Biochemist: The problem is to cover an exposed patch of methionine and leucine while accommodating the charged side chains around it. The target is a carrier domain-containing protein from Chloroflexota, and the binder is a nanobody.

Target sequence: METITKNVQNLIAEALQVTIDEIPPNLAFGGIKQWDSMGHMGILLLLEERFGVPIDADVIATLTSIPAICTYLAEQEPVFSEKTGS

Starting nanobody: QVQLQESGGGLVQAGGSLRLSCAASGNIRNADDMGWYRQAPGKEREFVASIRRSGSTNYADSVKGRFTISRDNAKNTVYLQMNSLKPEDTAVYYCAVIYRFGGPGPLFNAYWGQGTQVTVSS

Predicted structure:
């Protein structure tokens, strides 16, 4: 969980184009101005590319906070946990 | 179904300017959020800029001070004024629009344009 949380914080900072200092581990949709609907789609694109998270209606509606994303990733089967590069 | 009409891409010399535009049609109301992403060869698609219906904006750090996003709500159109262009701005630029909806479905629908090529030569 702690390692997953750090990876998700870094991914969100990259997706939203902000520094990691602006991404506390409990951040959620709307918690900073950059994490709006447009930023949310950017986050989901990176989650799909790096962790294989499918972009569907349930994921869009539920992966709306760092804790939720971390819980989701921790529950995935270890078929694909993290991509190299990009 | 929402359709996006992008225009304004092309070839430009470094230091030059381009203005991208993207009109959303197929929905009678304005998009809630509009914006631009870009993808260079061999790179992931990255955020460039966005603007809400209210006029509130977000910019990627790499474009702040050089790019200006704006929208015309009467035309449901978003613009990206790109100044001081650099070769590293070379990419396919994608228009993106968000329509927020309530109910049992997703919180919002997102729609993407086909992309327009911007090439900045040195």
């Amino acid at each position: 969980m702690e390692t997953i949380t750090k990876n998700v914080q870094n991914l969100i900072a990259e997706a939203l184009q902000v520094t990691i200092d602006e991404i506390p581990p409990n951040l959620a949709f709307g918690g900073i101005k950059q994490w709006d609907s447009m930023g949310h789609m950017g986050i989901l694109l990176l989650l799909e590319e790096r962790f294989g998270v499918p972009i569907d209606a349930d994921v869009i509606a539920t992966l709306t906070s760092i804790p939720a994303i971390c819980t989701y990733l921790a529950e995935q089967e270890p078929v694909f946990s993290e991509k190299t590069g990009s | 179904q929402v359709q996006l009409q992008e225009s304004g891409g092309g070839l430009v010399q470094a230091g030059g300017s381009l203005r991208l535009s993207c009109a959303a049609s197929g929905n009678i109301r304005n998009a809630d959020d509009m914006g631009w992403y870009r993808q260079a060869p061999g790179k992931e698609r990255e955020f460039v800029a966005s603007i809400r219906r209210s006029g509130s904006t977000n910019y990627a750090d790499s474009v702040k001070g050089r790019f200006t996003i704006s929208r015309d709500n009467a035309k449901n159109t978003v613009y990206l004024q790109m100044n001081s262009l650099k070769p590293e701005d070379t990419a396919v630029y994608y228009c993106a629009v968000i329509y927020r909806f309530g109910g049992p479905g997703p919180l919002f629908n997102a729609y993407w344009g086909q992309g327009t090529q911007v090439t900045v030569s040195s």

Structural biologist: The structures and changes in binding are all computed, not measured. Numbering runs sequentially along each chain, without an antibody scheme. The starting design is our first lead, and every substitution is in the binder.

Biochemist: What does p.Pro106Ile do to affinity in the first trial?

Structural biologist: Nothing meaningful is predicted, so the current lead stays. Pro106, in CDR3, has no persistent target contact. Isoleucine reaches target Phe29 and Thr64, but touching more surface brings no evident gain here.

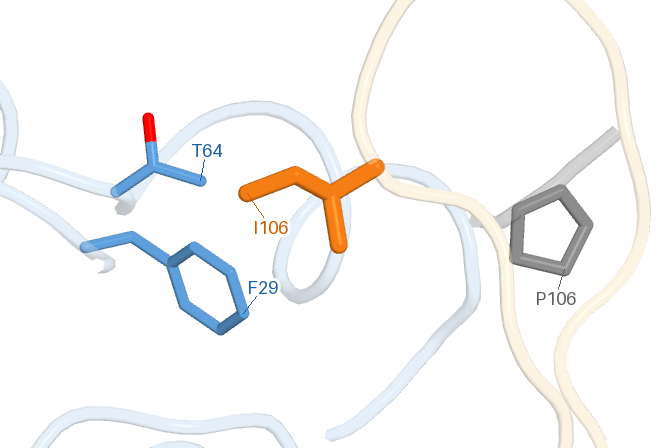
The p.Pro106Ile substitution near target Phe29 and Thr64, with the old binder overlaid on the new pose: old side chain gray, new orange, target residues blue. These views use one predicted model apiece and draw its polar contacts as dashes; a bond that most other predictions lack is treated as absent in the text.

Biochemist: How does p.Gly35Tyr with p.Pro106Phe fare against the current lead?

Structural biologist: Far worse in the prediction, with no reliable binding pose. Gly35, in CDR1, only grazes target Met38, and there may be no room for a ring there. The phenylalanine in CDR3 could also contribute.

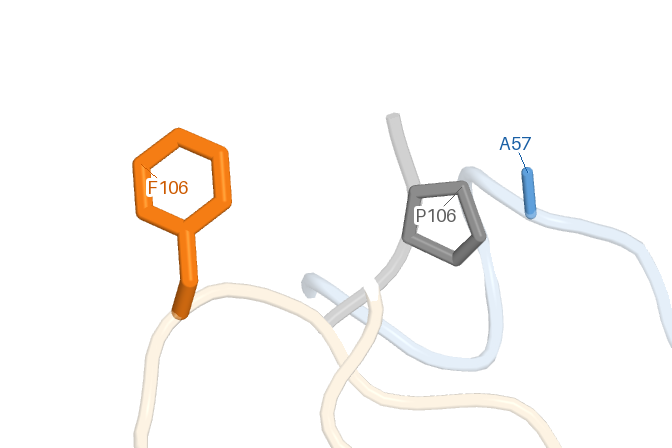
The p.Pro106Phe substitution near target Ala57, overlaid on the earlier pose.

Biochemist: Is p.Gly35Ser with p.Phe108Leu predicted to be the better binder?

Structural biologist: No, it is predicted to be far worse, and cannot be placed convincingly. Phe108, in CDR3, lies against target Ser37, His40, Met41 and Ile60. Leucine shrinks that side chain while serine adds a hydroxyl near target Met38; this trial cannot separate their effects.

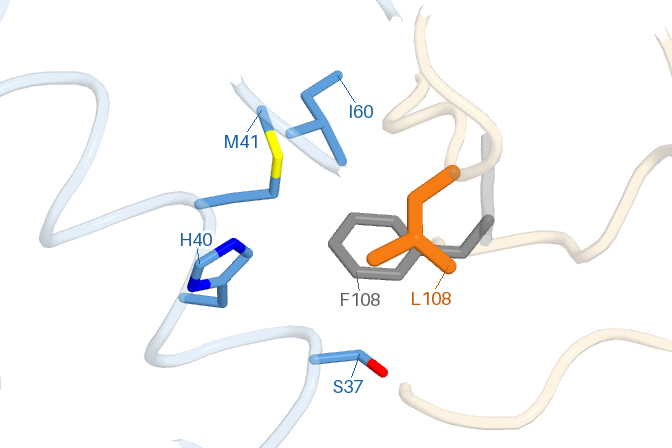
The p.Phe108Leu substitution with target Ser37, His40, Met41 and Ile60, overlaid on the earlier pose.

Biochemist: Should p.Ser50Gly with p.Asn58Glu bind worse than the current lead?

Structural biologist: Yes, much worse by the prediction, and the pose becomes uncertain. In CDR2, Ser50 touches target Met38 and Asn58 touches target Gln34. Glycine removes a side chain, while glutamate may bring negative charge too near target Asp36.

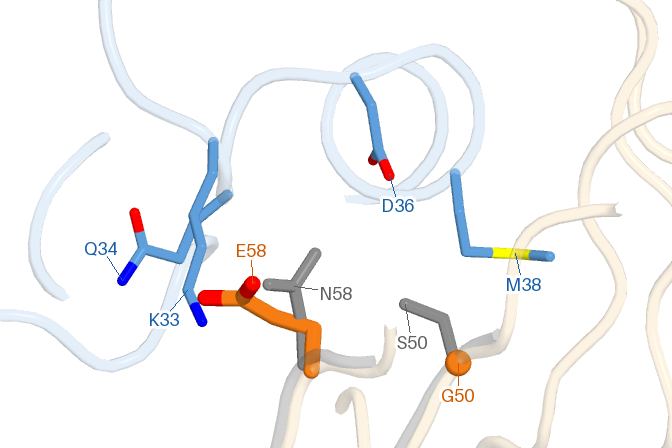
The p.Ser50Gly and p.Asn58Glu substitutions with target Lys33, Gln34, Asp36 and Met38, overlaid on the earlier pose.

Biochemist: Does binding go down after p.Ile98Asn with p.Phe108Pro?

Structural biologist: Yes, predicted binding falls sharply, leaving no dependable pose. Ile98, in CDR3, covers target Ser37 and Met38. Asparagine makes that position polar, and proline removes the ring from target Met41 and Ile60 while constraining the backbone. Either could undermine the hydrophobic contact.

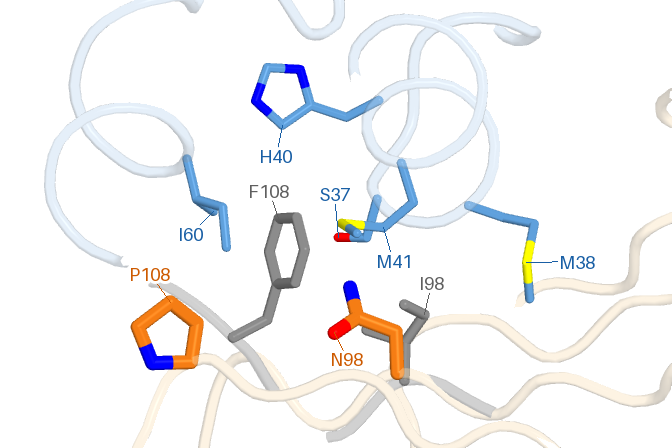
The p.Ile98Asn and p.Phe108Pro substitutions with target Ser37, Met38, His40, Met41 and Ile60, overlaid on the earlier pose.

Biochemist: What do p.Ser50Asp and p.Arg52Gly do to affinity?

Structural biologist: They lower it greatly in the model, which settles on no clear arrangement. Arg52, in CDR2, forms a salt bridge with target Asp36 and a hydrogen bond to the backbone of target Lys33. Glycine cannot replace that side chain, and aspartate puts a charge beside target Met38. Both are plausible costs.

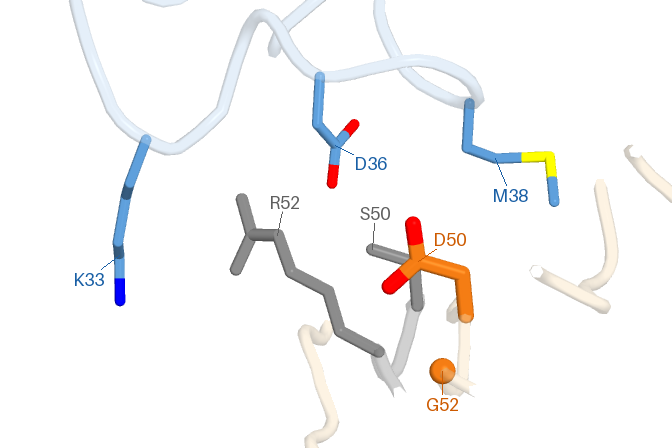
The p.Ser50Asp and p.Arg52Gly substitutions with target Lys33, Asp36 and Met38.

Biochemist: How does p.Ser50Arg with p.Phe108Leu compare?

Structural biologist: It is predicted to fare far worse, without a trustworthy pose. A long, charged arginine may fit poorly where serine meets target Met38, although the simultaneous loss of the binder's Phe108 ring clouds the attribution.

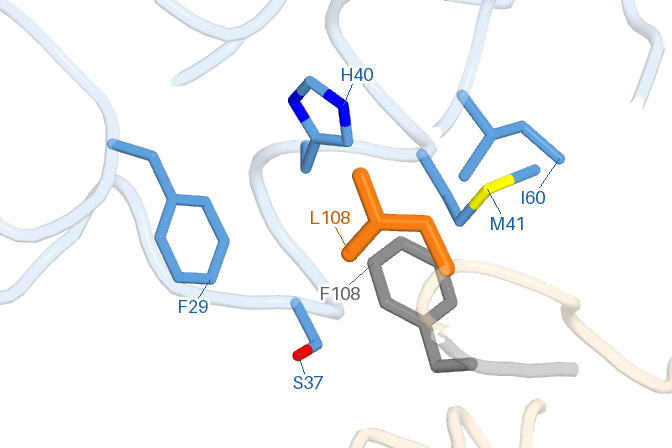
The p.Phe108Leu substitution with target Phe29, Ser37, His40, Met41 and Ile60, overlaid on the earlier pose.

Biochemist: Is p.Asn58Ser with p.Gly105Pro predicted to bind better?

Structural biologist: No, it is predicted to be worse, and its placement is doubtful. Serine may be too short to preserve the contact with target Gln34. Gly105 has no lasting target contact, but proline could restrict the shape of CDR3.

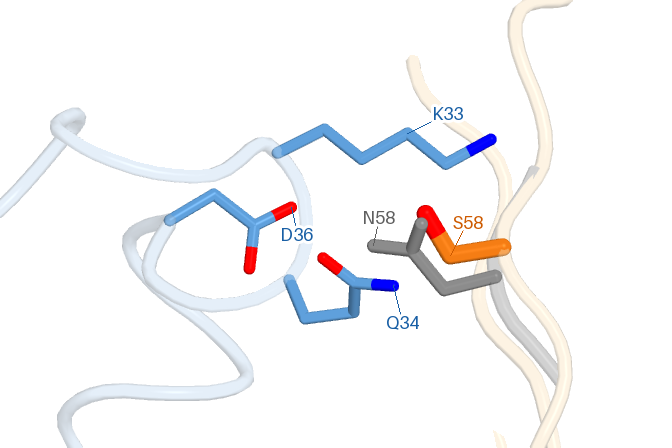
The p.Asn58Ser substitution with target Lys33, Gln34 and Asp36.

Biochemist: Should p.Ala96Trp with p.Ile98His weaken binding?

Structural biologist: Yes, it is expected to bind far worse, and no credible pose emerges. Both original CDR3 side chains rest against target Met38. Tryptophan may crowd it, while histidine offers a more polar surface than isoleucine.

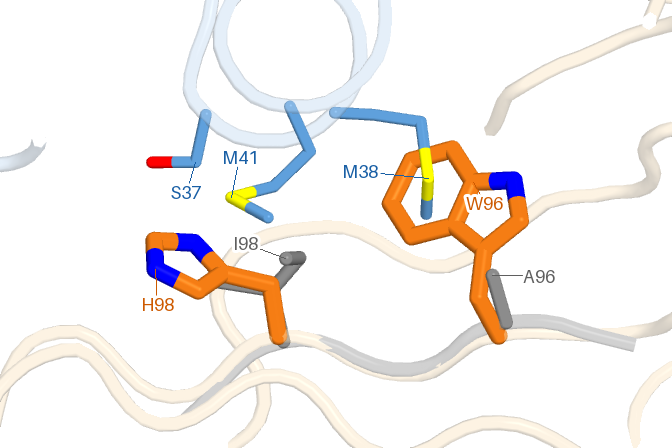
The p.Ala96Trp and p.Ile98His substitutions with target Ser37, Met38 and Met41, overlaid on the earlier pose.

Biochemist: Does binding drop with p.Gly35Ser and p.Phe108Ile?

Structural biologist: Yes, steeply in the prediction, with the pose unresolved. Serine again adds bulk near target Met38, and isoleucine, branched close to the backbone, may fit differently from phenylalanine against target Met41 and Ile60.

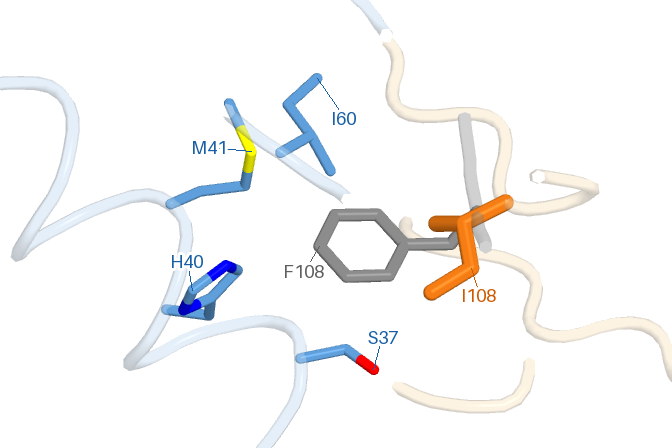
The p.Phe108Ile substitution with target Ser37, His40, Met41 and Ile60, overlaid on the earlier pose.

Biochemist: What does p.Ser50Ile alone do to affinity?

Structural biologist: It greatly lowers predicted affinity and leaves no convincing pose. This time the effect belongs to one position. A hydrophobic side chain might seem suited to target Met38, so I infer that serine's small size, its hydroxyl, or both matter more.

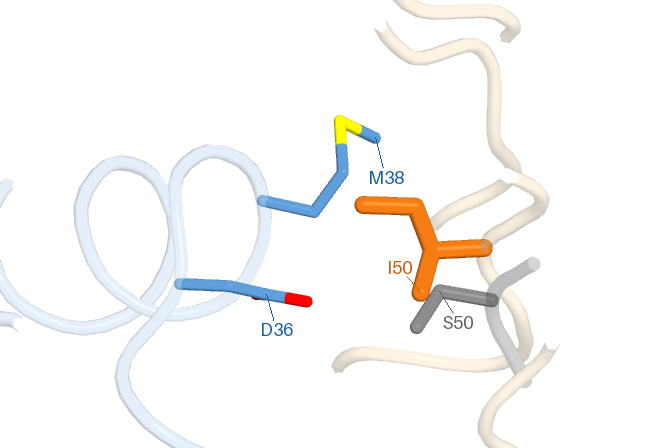
The p.Ser50Ile substitution with target Asp36 and Met38.

Biochemist: How does p.Ser50Tyr with p.Pro106Leu fare?

Structural biologist: Far worse, according to the model, which cannot position it reliably. Tyrosine keeps a hydroxyl but is much larger than serine, so crowding at target Met38 is plausible. The leucine's share is unknown.

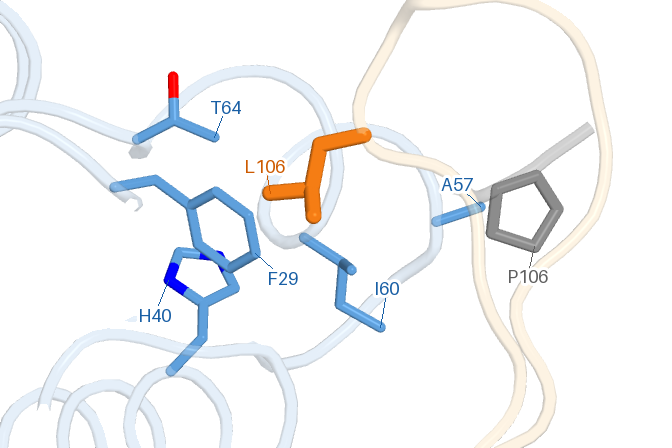
The p.Pro106Leu substitution with target Phe29, His40, Ala57, Ile60 and Thr64, overlaid on the earlier pose.

Biochemist: Is p.Phe108Leu by itself predicted to be the better binder?

Structural biologist: Yes, it is predicted to be better and becomes the current lead. Leucine keeps contact with target Ser37, Met41 and Ile60 but gives up His40, while the binder's framework Tyr37 gains contact with target Leu45. The smaller side chain may let the surfaces settle differently. This points to p.Gly35Ser and p.Ser50Arg as the likely liabilities in the earlier pairings.

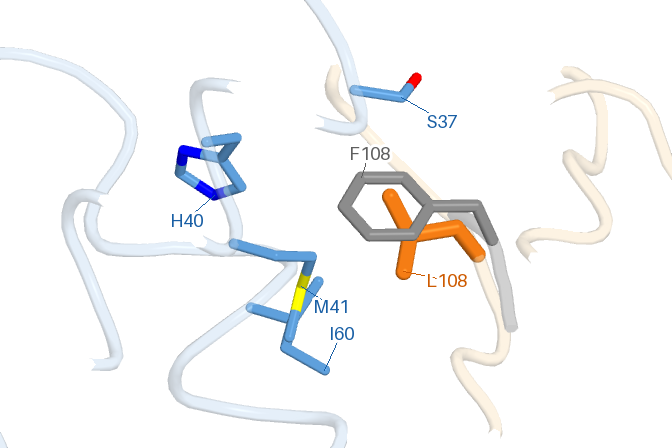
The p.Phe108Leu substitution with target Ser37, His40, Met41 and Ile60.

Biochemist: Should adding p.Arg100Lys and p.Pro106Ile make binding worse?

Structural biologist: No, the prediction is better binding, and both are carried forward. In CDR3, Arg100 lies against target Ser37, which lysine only brushes. Pro106 by now touches target Phe29, His40 and Thr64; isoleucine retains Phe29 and Thr64. The binder's Asn58 also gains a hydrogen bond to target Asp36, which may help. Since p.Pro106Ile was neutral alone in a different background, neither substitution can take sole credit.

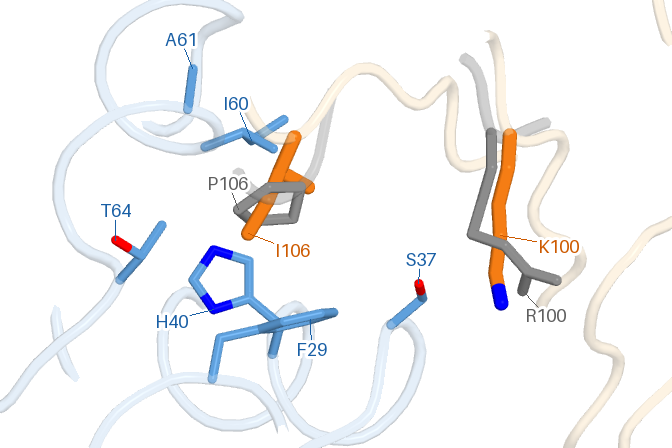
The p.Arg100Lys and p.Pro106Ile substitutions with target Phe29, Ser37, His40, Ile60, Ala61 and Thr64.

Biochemist: Does binding go down after p.Gly105His with p.Leu108Phe?

Structural biologist: No, predicted binding goes up, making this the current lead. Histidine just skims target Ala61, where glycine had no stable contact. Leu108 at this stage touches target Met41 and Ile60, and the restored ring adds Ser37 and His40.

The binder's Tyr37 and Ile98 both gain target Met41, though Tyr37 loses its hydrogen bond to the backbone of target Gly42, and Ile98 leaves target Ser37. Binder Asp33 also comes near the like-charged target Asp36. Better coverage of Met41 may outweigh these costs. The preferred residue at binder position 108 may depend on the surrounding loop, but the histidine's effect is not isolated.

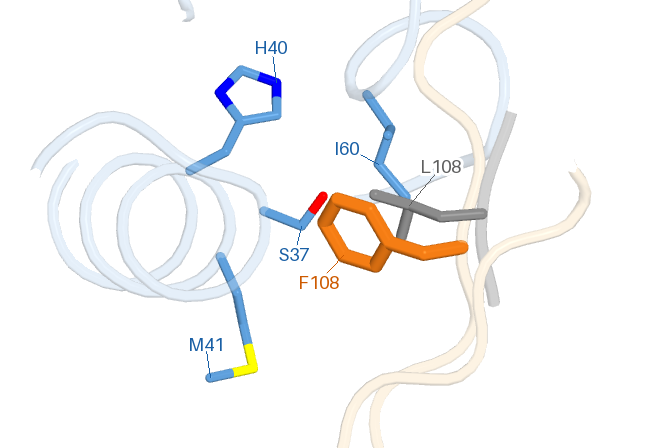
The p.Leu108Phe substitution with target Ser37, His40, Met41 and Ile60.

Biochemist: What do p.Thr57Val and p.Leu107Phe do to affinity?

Structural biologist: They lower predicted affinity greatly, so neither is kept. Thr57, in CDR2, lightly touches target Lys33, and Leu107, in CDR3, rests on target Ala57. Neither replacement holds a contact. In the framework, binder Tyr37 loses target Met41 and binder Phe47 loses target Gln17. Tyr37 regains its bond to target Gly42 and Ile98 returns to target Ser37, apparently without compensating.

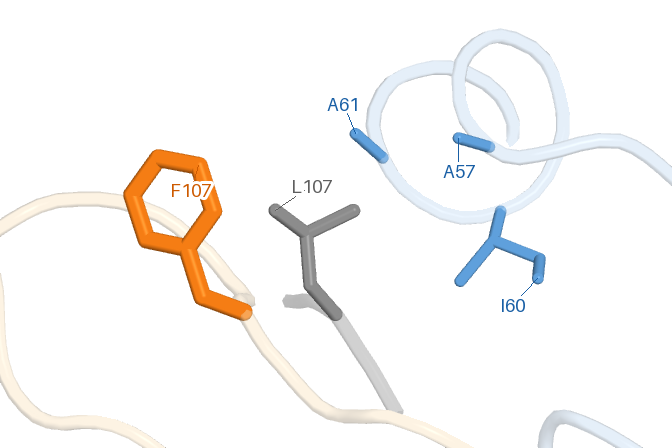
The p.Leu107Phe substitution with target Ala57, Ile60 and Ala61.

Biochemist: How does p.Asp33Thr fare against the current lead?

Structural biologist: It is predicted to fare far worse, with no well-defined pose, and is dropped. Asp33, in CDR1, sits near target Asp36, so removing its charge might be expected to relieve repulsion. The contacts do not explain the result. Aspartate may help organize the binder's own loops.

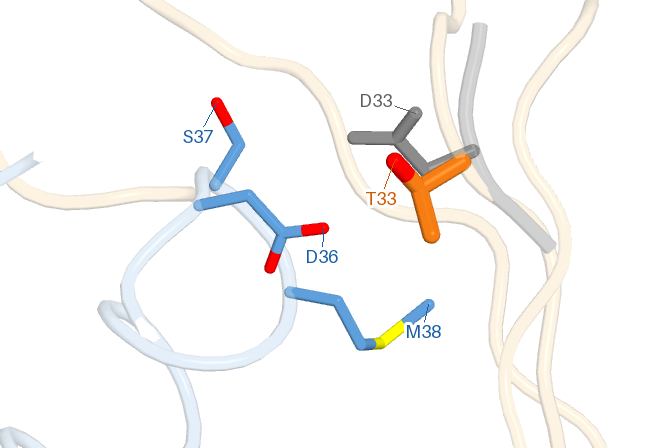
The p.Asp33Thr substitution with target Asp36, Ser37 and Met38, overlaid on the earlier pose.

Biochemist: Which design comes out best overall?

Structural biologist: The one carrying p.Arg100Lys, p.Gly105His and p.Pro106Ile, with Phe108 restored. It is predicted to bind far better than the starting design, with a confidently modelled interface.

Final nanobody: QVQLQESGGGLVQAGGSLRLSCAASGNIRNADDMGWYRQAPGKEREFVASIRRSGSTNYADSVKGRFTISRDNAKNTVYLQMNSLKPEDTAVYYCAVIYKFGGPHILFNAYWGQGTQVTVSS

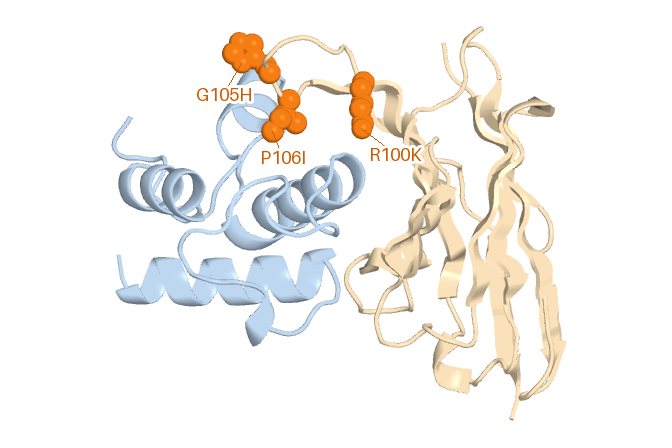
The final complex, with the target pale blue, the binder pale orange and side chains that differ from the start as orange spheres.

Biochemist: What does this target want from a binder?

Structural biologist: The predictions favor a close fit around target Met38 and Met41. Binder Tyr37, Ser50, Ala96 and Ile98 surround Met38, with Gly35 left small. Met41 is covered by hydrophobic side chains: Tyr37, Ile98, framework Trp112 and Phe108, where leucine can also serve. Binder Ile106 and Leu107 extend this surface to target Phe29, Thr64 and Ala57.

Around the edge, the favored design pairs binder Arg52 and Asn58 with target Asp36 and the Lys33 backbone, and framework Glu44 with target Arg50. Those positions appear to suit charged or hydrogen-bonding side chains, though none is tested alone.

The predictions argue against replacing binder Ser50 or Asp33, despite the latter's apparent charge clash. More tentatively, since the evidence comes from paired substitutions, they disfavor bulk at binder positions 35 and 96, polar residues at 98, and a ring at 107.